Mutating a nanobody against a DUF4180 domain protein

Target, a DUF4180 domain-containing protein from Alphaproteobacteria: MTHLETLHDTPVLVFEAEGPKLDEHSVNDVLSEAWSADATWLAIPLERLAPGFLDLKTRMAGEVIQKFTNYRVGVAFVGDVTPWTGASTSLRDFVRESNRGRAVWFVLDRAEFEARLADTCASAT

Starting nanobody, numbered sequentially along the chain: QVQLVESGGGLVQAGDSLRLSCAASGRYFRIDAMGWFRQAPGKERERVASIDGADGTTDYADSVKGRFTISRDNAKRTLYLQMNTLKPEDTAVYYCAARLLLEPSYWGQGTQVTVSS

The two are predicted to dock like this:
């Protein structure tokens, strides 16, 4: 389940908590949906991530994020990732570096996502 | 702005081949990811094939794998779709599409492909 919202003049495909899990097998369906909706960003709650997604040893997050990057869509993972970053220094570093960029964000909630998006749009204009 | 213009559609018989072209033009021609979509009457638009903006990795819908080939000539700023072994179910309007970083997708006007049995 998804819906399109315009946030700070940016078309965002917002994922509801219920629905198919995101993994390397479902990512192409997500890309096709985003492309058809003309969305420039995806907002994906942690509940939509397949088991093992935030375990870097599975390579699942890397493959999925690389697909989003290669198809030029931004992605925000929405939710509290501290249970995973507290247990993995590698994931903590990955989250920190991603959040310094413009296209892959790990944010606590919708409000943080919107604030980051507003800052990015203001800088781009 | 990027403008996309498709060509190469037409009426063909089942089993025939057809090659679609998509010419890209505009202010700057760095088109990072491109793809072909199609829409049959009464159906949603579906992705047929795509080529990413990083290393040119391609991906195909299951219904066309082994029959269609997407390619890109960056010097000519042209995307191609080689369609072999065409079937009546391939009948659709085919659209070229492009994505630049964090911009809405750019779409062509479409070219009709009709495959008769």
């Amino acid at each position: 389940m998804t819906h399109l919202e315009t946030l700070h003049d940016t078309p965002v495909l917002v994922f509801e908590a219920e629905g198919p899990k995101l993994d390397e097998h479902s990512v192409n369906d997500v890309l096709s949906e985003a492309w058809s909706a003309d969305a420039t960003w995806l907002a994906i709650p942690l509940e939509r991530l397949a088991p093992g997604f935030l375990d870097l040893k599975t390579r699942m997050a890397g493959e999925v994020i690389q697909k989003f990057t290669n198809y030029r869509v931004g992605v925000a993972f929405v939710g509290d990732v501290t249970p995973w970053t507290g247990a993995s220094t590698s994931l903590r570093d990955f989250v920190r570096e991603s959040n310094r960029g413009r296209a892959v964000w790990f944010v606590l909630d919708r409000a943080e996502f919107e604030a980051r998006l507003a800052d990015t749009c203001a800088s781009a204009t | 702005q990027v403008q996309l213009v498709e060509s190469g559609g037409g009426l063909v018989q089942a089993g025939d081949s057809l090659r679609l072209s998509c010419a890209a033009s505009g202010r700057y021609f760095r088109i990072d990811a491109m793809g072909w979509f199609r829409q049959a009457p009464g159906k949603e638009r579906e992705r047929v094939a795509s080529i990413d903006g990083a290393d040119g990795t391609t991906d195909y819908a299951d219904s066309v794998k082994g029959r269609f080939t997407i390619s890109r000539d960056n010097a000519k700023r042209t995307l191609y779709l080689q369609m072999n072994t065409l079937k009546p179910e391939d009948t659709a309007v085919y659209y070229c599409a492009a994505r630049l970083l964090l911009e809405p997708s750019y779409w062509g006007q479409g070219t009709q492909v009709t495959v008769s049995s």

None of these binders has been made or tested, and every structure and binding effect is a prediction.

1. Do Arg99Met and Leu102Tyr, both in the binder's CDR3, reduce its predicted affinity? Result: Yes, they reduce it. Neither the starting design nor this mutant is placed reliably on the target, so contacts cannot explain the drop. The starting design remains the reference.

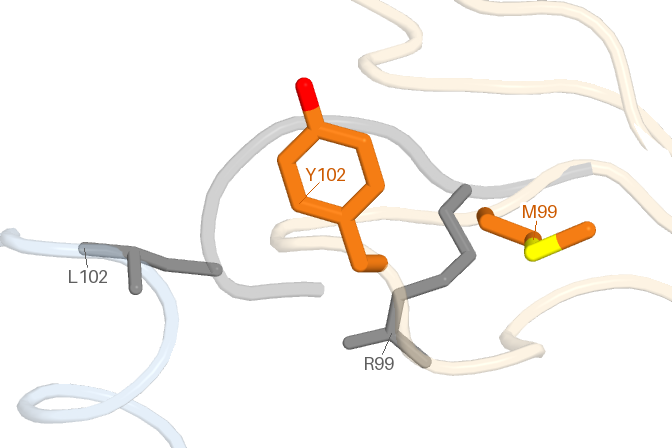
Arg99Met and Leu102Tyr, with the old binder laid onto the new pose, old side chains gray and new ones orange; target residues, blue in these close-ups, are too distant to appear. In every panel, a dashed line is a polar contact in that particular model; the discussion ignores those that don't recur across predictions.

2. Does Leu101Phe in CDR3 hurt predicted binding? Result: No, it helps. A credible pose emerges, with Phe101 resting against target Arg72, Arg102 and Ala103. A flat aromatic ring probably suits these arginine side chains better than leucine does. This mutant becomes the reference.

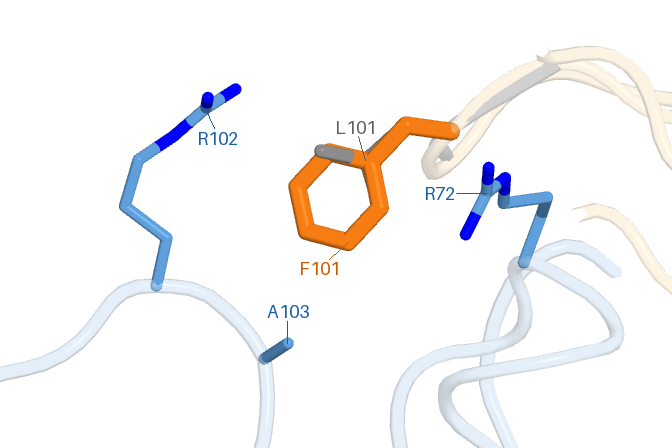
Leu101Phe with target Arg72, Arg102 and Ala103.

3. With Ala54Leu in CDR2, does the binder gain or lose predicted affinity? Result: It loses a great deal. Ala54 sits against target Asn70, and with leucine the pose becomes uncertain. There may be room for only a small side chain beside this polar residue. Alanine stays.

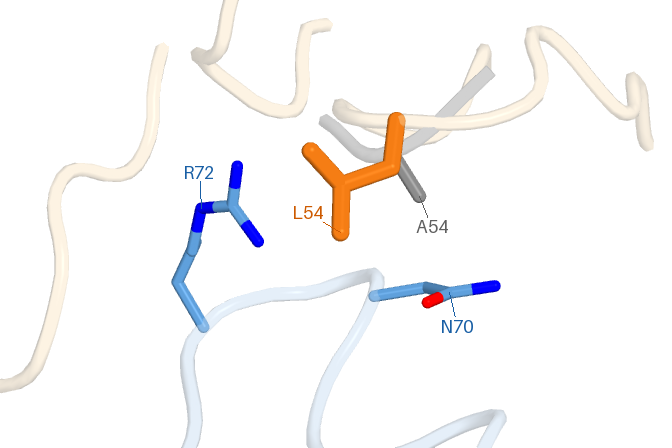
Ala54Leu with target Asn70 and Arg72.

4. Do Ile31Tyr in CDR1 and Arg99Tyr in CDR3 reduce the modelled affinity? Result: Yes, sharply. In the reference, the Ile31 backbone hydrogen-bonds to target Arg72, while Arg99 lies against target Trp35 and Arg72 and hydrogen-bonds to the backbone of target Ala39 and Tyr71. The mutant has no dependable pose. Tyrosine is unlikely to reproduce arginine's bonds, though either mutation could be responsible. Both are dropped.

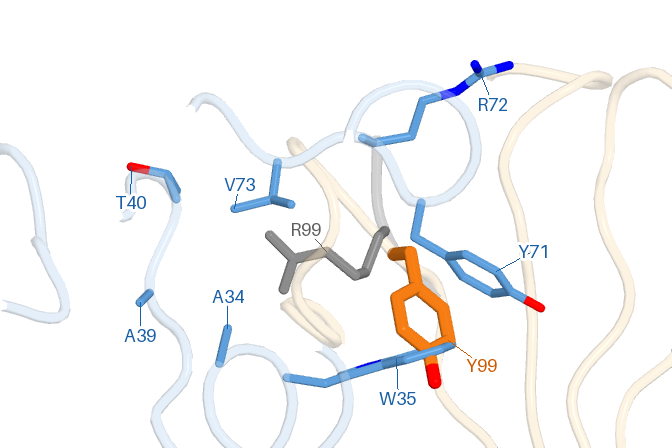
Arg99Tyr, laid onto the earlier pose, with target residues including Trp35, Ala39, Tyr71 and Arg72.

5. Do Ile31Val, Gly53Ala and Arg99Gln, one in each CDR, hurt computed binding? Result: Yes, badly. Besides the Ile31 and Arg99 contacts, the reference uses the Gly53 backbone to hydrogen-bond with target Arg72 and the backbone of target Asn70. The mutant cannot be placed with confidence. Glutamine lacks arginine's reach and charge, a plausible cause, but Arg99 is not changed alone. The reference stands.

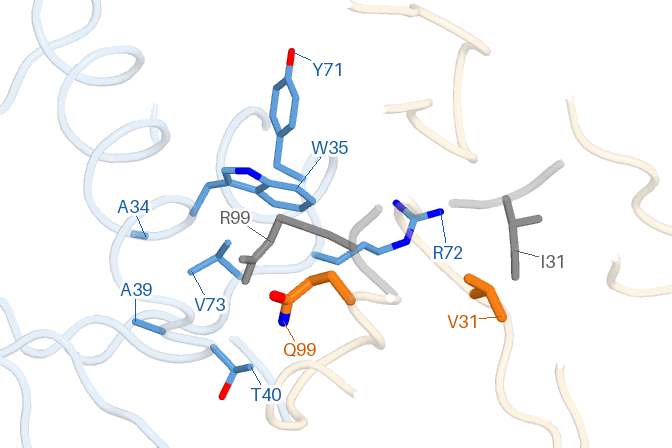
Arg99Gln and Ile31Val with target residues including Trp35, Ala39, Tyr71 and Arg72.

6. Is the mutant with Pro104His and Ser105Phe in CDR3 predicted to gain or lose affinity? Result: It loses heavily. Pro104 leans on target Thr40, and Ser105 hydrogen-bonds to target Trp35. After the mutations, no clear pose remains. A bulky phenylalanine might crowd that tryptophan, although its effect cannot be separated from the histidine's. Neither is kept.

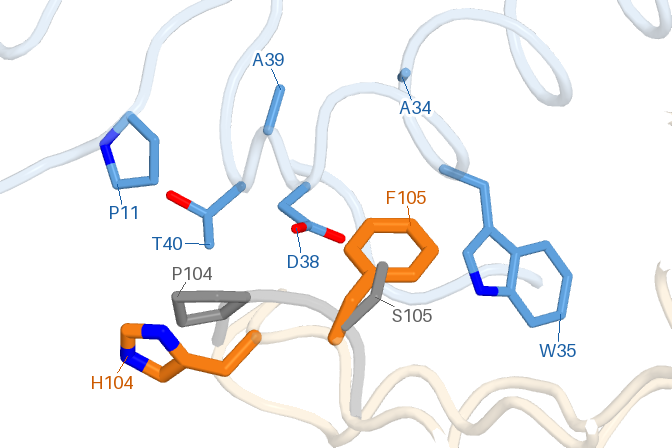
Pro104His and Ser105Phe, laid onto the earlier pose, with target residues including Trp35, Asp38 and Thr40.

7. Does Leu100Gly in CDR3 reduce the expected affinity? Result: No, it raises it. Leucine only grazes target Arg72, and so does glycine. Nearby, binder Leu102 gains packing against target Val73, while binder Arg99 and Phe101 lose theirs against Arg72. Glycine may let the loop settle differently at little cost, since the leucine makes so little contact. This mutant is the new reference.

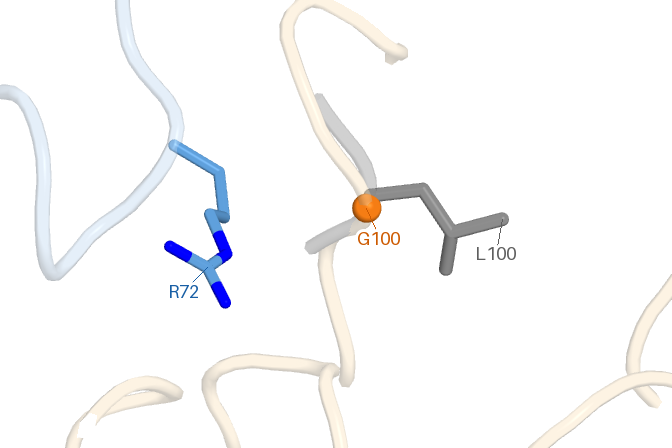
Leu100Gly with target Arg72.

8. Does Ala97Phe, at the base of CDR3, hurt modelled binding? Result: Yes, severely. Ala97 packs against target Trp35, and phenylalanine leaves the pose in doubt. The added ring probably competes for the space that the tryptophan occupies. Alanine is retained.

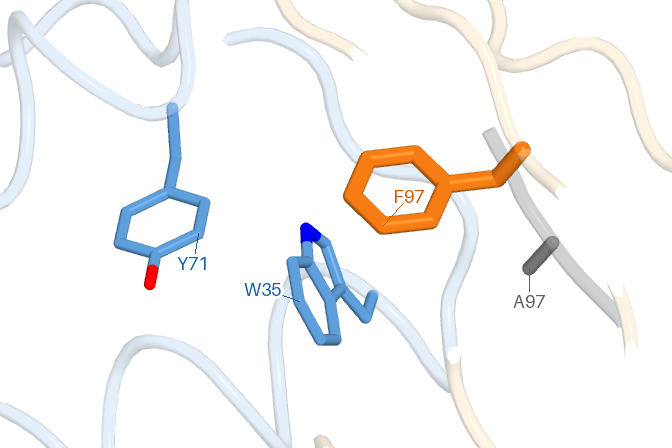
Ala97Phe with target Trp35 and Tyr71.

9. Does the Asp59Gly mutant, changed in CDR2, gain or lose computed affinity? Result: It loses by a wide margin. Asp59 hydrogen-bonds to target Asn28, on a helix, and the mutant has no reliable pose. Glycine removes the carboxylate and may also loosen the binder's backbone. Aspartate stays.

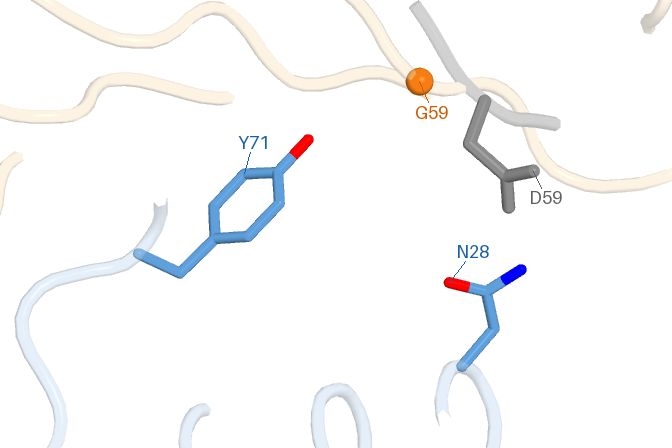
Asp59Gly with target Asn28 and Tyr71.

10. Do Ile51Gln and Ala54Tyr in CDR2, with Leu102Tyr in CDR3, reduce predicted affinity? Result: Yes, greatly. In the reference, Ile51 just brushes target Tyr71 and Ala54 contacts target Asn70. Leu102 packs against target Val73 and forms a backbone-to-backbone hydrogen bond with target Arg72. The mutant's placement is uncertain. Enlarging position 54 is already costly in mutant 3, which makes it a suspect, but the other mutations may contribute. All three are discarded.

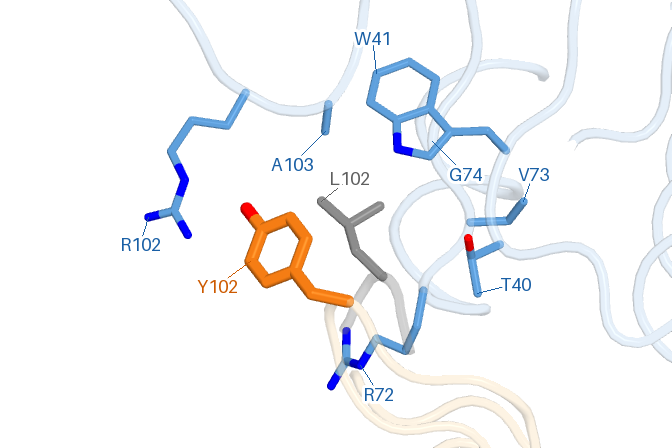
Leu102Tyr with target residues including Trp41, Arg72, Val73 and Ala103.

11. Does Ala33Arg in CDR1 hurt the binder's predicted binding? Result: Yes, very much. Ala33 rests on target Tyr71, and with arginine no trustworthy pose is found. A positive charge is probably unwelcome against this aromatic surface and so near target Arg72. The reference is unchanged.

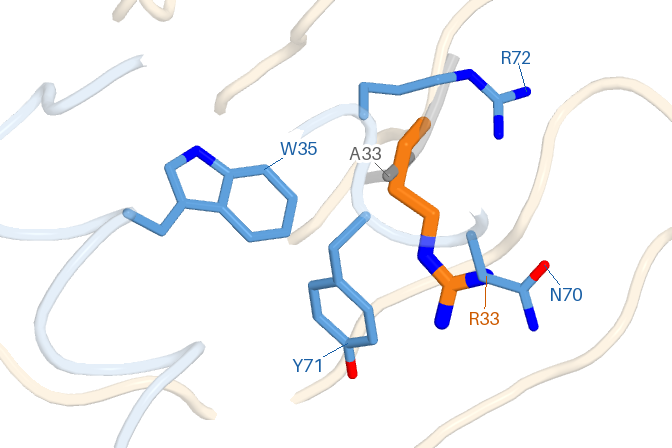
Ala33Arg with target Trp35, Asn70, Tyr71 and Arg72.

12. With Asp32Glu in CDR1, does modelled affinity rise or fall? Result: It rises. Neither aspartate nor glutamate holds a steady contact with the target here. Binder Ser50 begins to pack against target Trp35, but the contacts offer no direct explanation for the gain. Glu32 joins the reference.

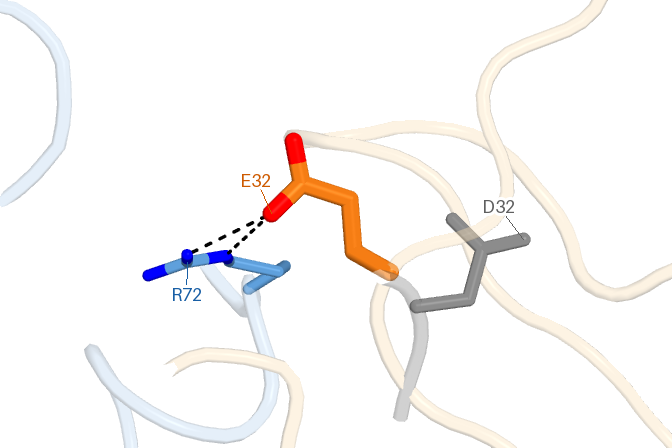
Asp32Glu with target Arg72.

13. Do Ala33Leu in CDR1, with Pro104Arg and Ser105Ala in CDR3, reduce computed affinity? Result: No, they raise it greatly. Where Ala33 meets only target Tyr71, Leu33 also reaches target Trp35 and Arg72. Position 104 moves from target Thr40 to target Asp38, an acidic neighbor that should suit arginine. Ala105 packs against Trp35 in place of serine's hydrogen bond, and its backbone bonds to Asp38.

Elsewhere, binder Arg47 in the framework gains packing and a hydrogen bond with target Asn28, and now uses its backbone to bond to target Ser32. Binder Ser50 leaves Trp35, and binder Asp52 loses its bond to target Asn70. Better nonpolar coverage of the aromatic pair is a likely benefit, though no single mutation can take the credit. All three enter the reference.

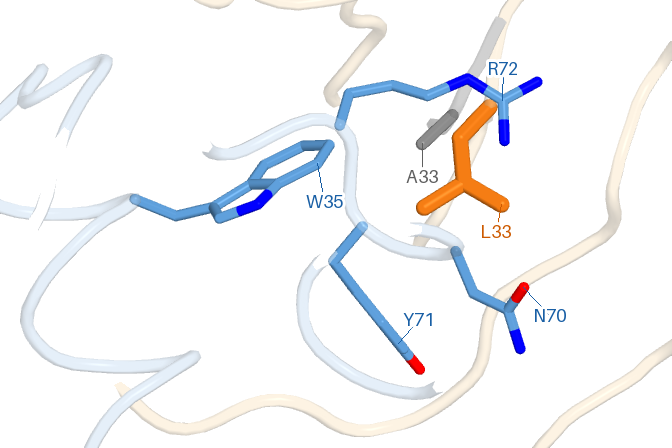
Ala33Leu with target Trp35, Asn70, Tyr71 and Arg72.

14. Do Tyr28Thr in CDR1 and Gly53Leu in CDR2 hurt expected binding? Result: No, they help. Neither position touches the target steadily before or after, Gly53 having by now lost its earlier bonds. The effect therefore seems indirect. Binder Glu32 gains a salt bridge with target Arg72, and binder Phe101 gains packing against target Arg102. In exchange, binder Ile31 and Leu33 lose their contacts with Arg72, and binder Arg99 loses a salt bridge with target Asp38. The tolerated leucine also cautions against blaming mutant 5 on a strict need for glycine. Both mutations are carried forward.

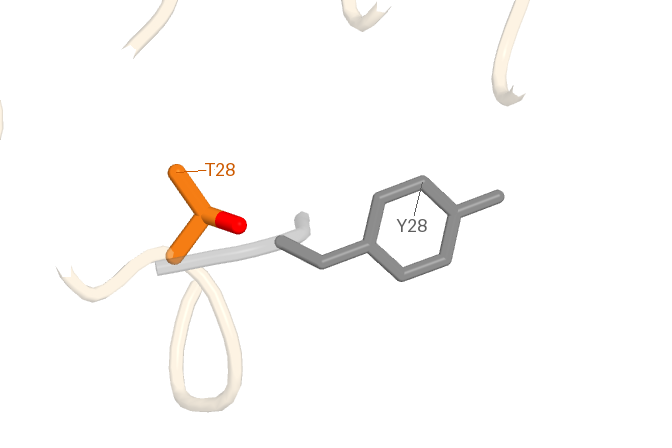
Tyr28Thr, with no target residue near enough to be drawn.

15. Does the Leu33Gln mutant, changed in CDR1, gain or lose predicted affinity? Result: It loses a great deal. Leu33 lies against target Trp35 and Tyr71, whereas glutamine yields no convincing pose. The two side chains are similar in size, so polarity is the likely problem. This fits the whole series at position 33, where alanine and leucine are accommodated but arginine and glutamine are not. Leucine stays.

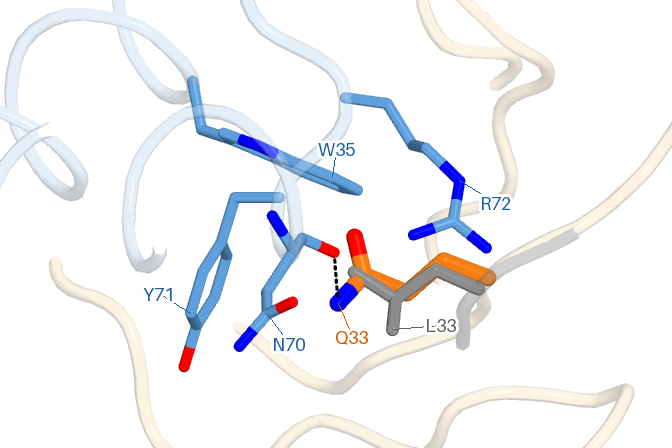
Leu33Gln with target Trp35, Asn70, Tyr71 and Arg72.

The best design overall is mutant 14, which has a confidently modelled interface and is predicted to bind far better than the start. It carries Tyr28Thr, Asp32Glu, Ala33Leu, Gly53Leu, Leu100Gly, Leu101Phe, Pro104Arg and Ser105Ala.

Its sequence: QVQLVESGGGLVQAGDSLRLSCAASGRTFRIELMGWFRQAPGKERERVASIDLADGTTDYADSVKGRFTISRDNAKRTLYLQMNTLKPEDTAVYYCAARGFLERAYWGQGTQVTVSS

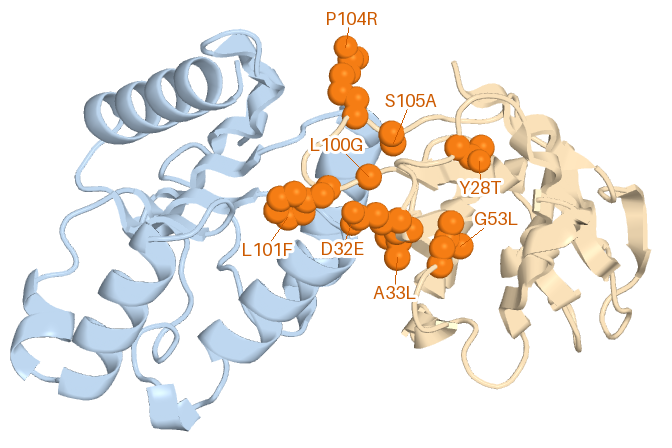
The final complex, with the target pale blue, the binder pale orange and the side chains that differ from the start as orange spheres.

What does this target want from a binder? The predictions favor close, mostly nonpolar packing around its helical Trp35 and Tyr71. Binder Leu33 touches both, and binder Phe37, Ala97, Arg99, Ala105 and Trp107 surround the tryptophan. Binder Arg47, Ser50 and Asp59 hydrogen-bond to the tyrosine. In CDR3, the favored arrangement is glycine at 100, an aromatic ring at 101 against target Arg102 and Ala103, and leucine at 102 against target Trp41, Val73 and Ala103.

Around this core, the models favor complementary charges: binder Glu32 and Asp52 with target Arg72, binder Asp59 with target Lys67, and binder Arg104 with target Asp38. Binder Arg99 also bonds to the backbone of target Ala39, and every mutant replacing it fares worse, though always with other mutations present.

The predictions argue against bulky side chains at binder positions 54 and 97, polar or charged ones at 33, and removal of the aspartate at 59. Tyrosine at 102 and phenylalanine at 105 also look unfavorable, but that evidence comes only from combined mutations.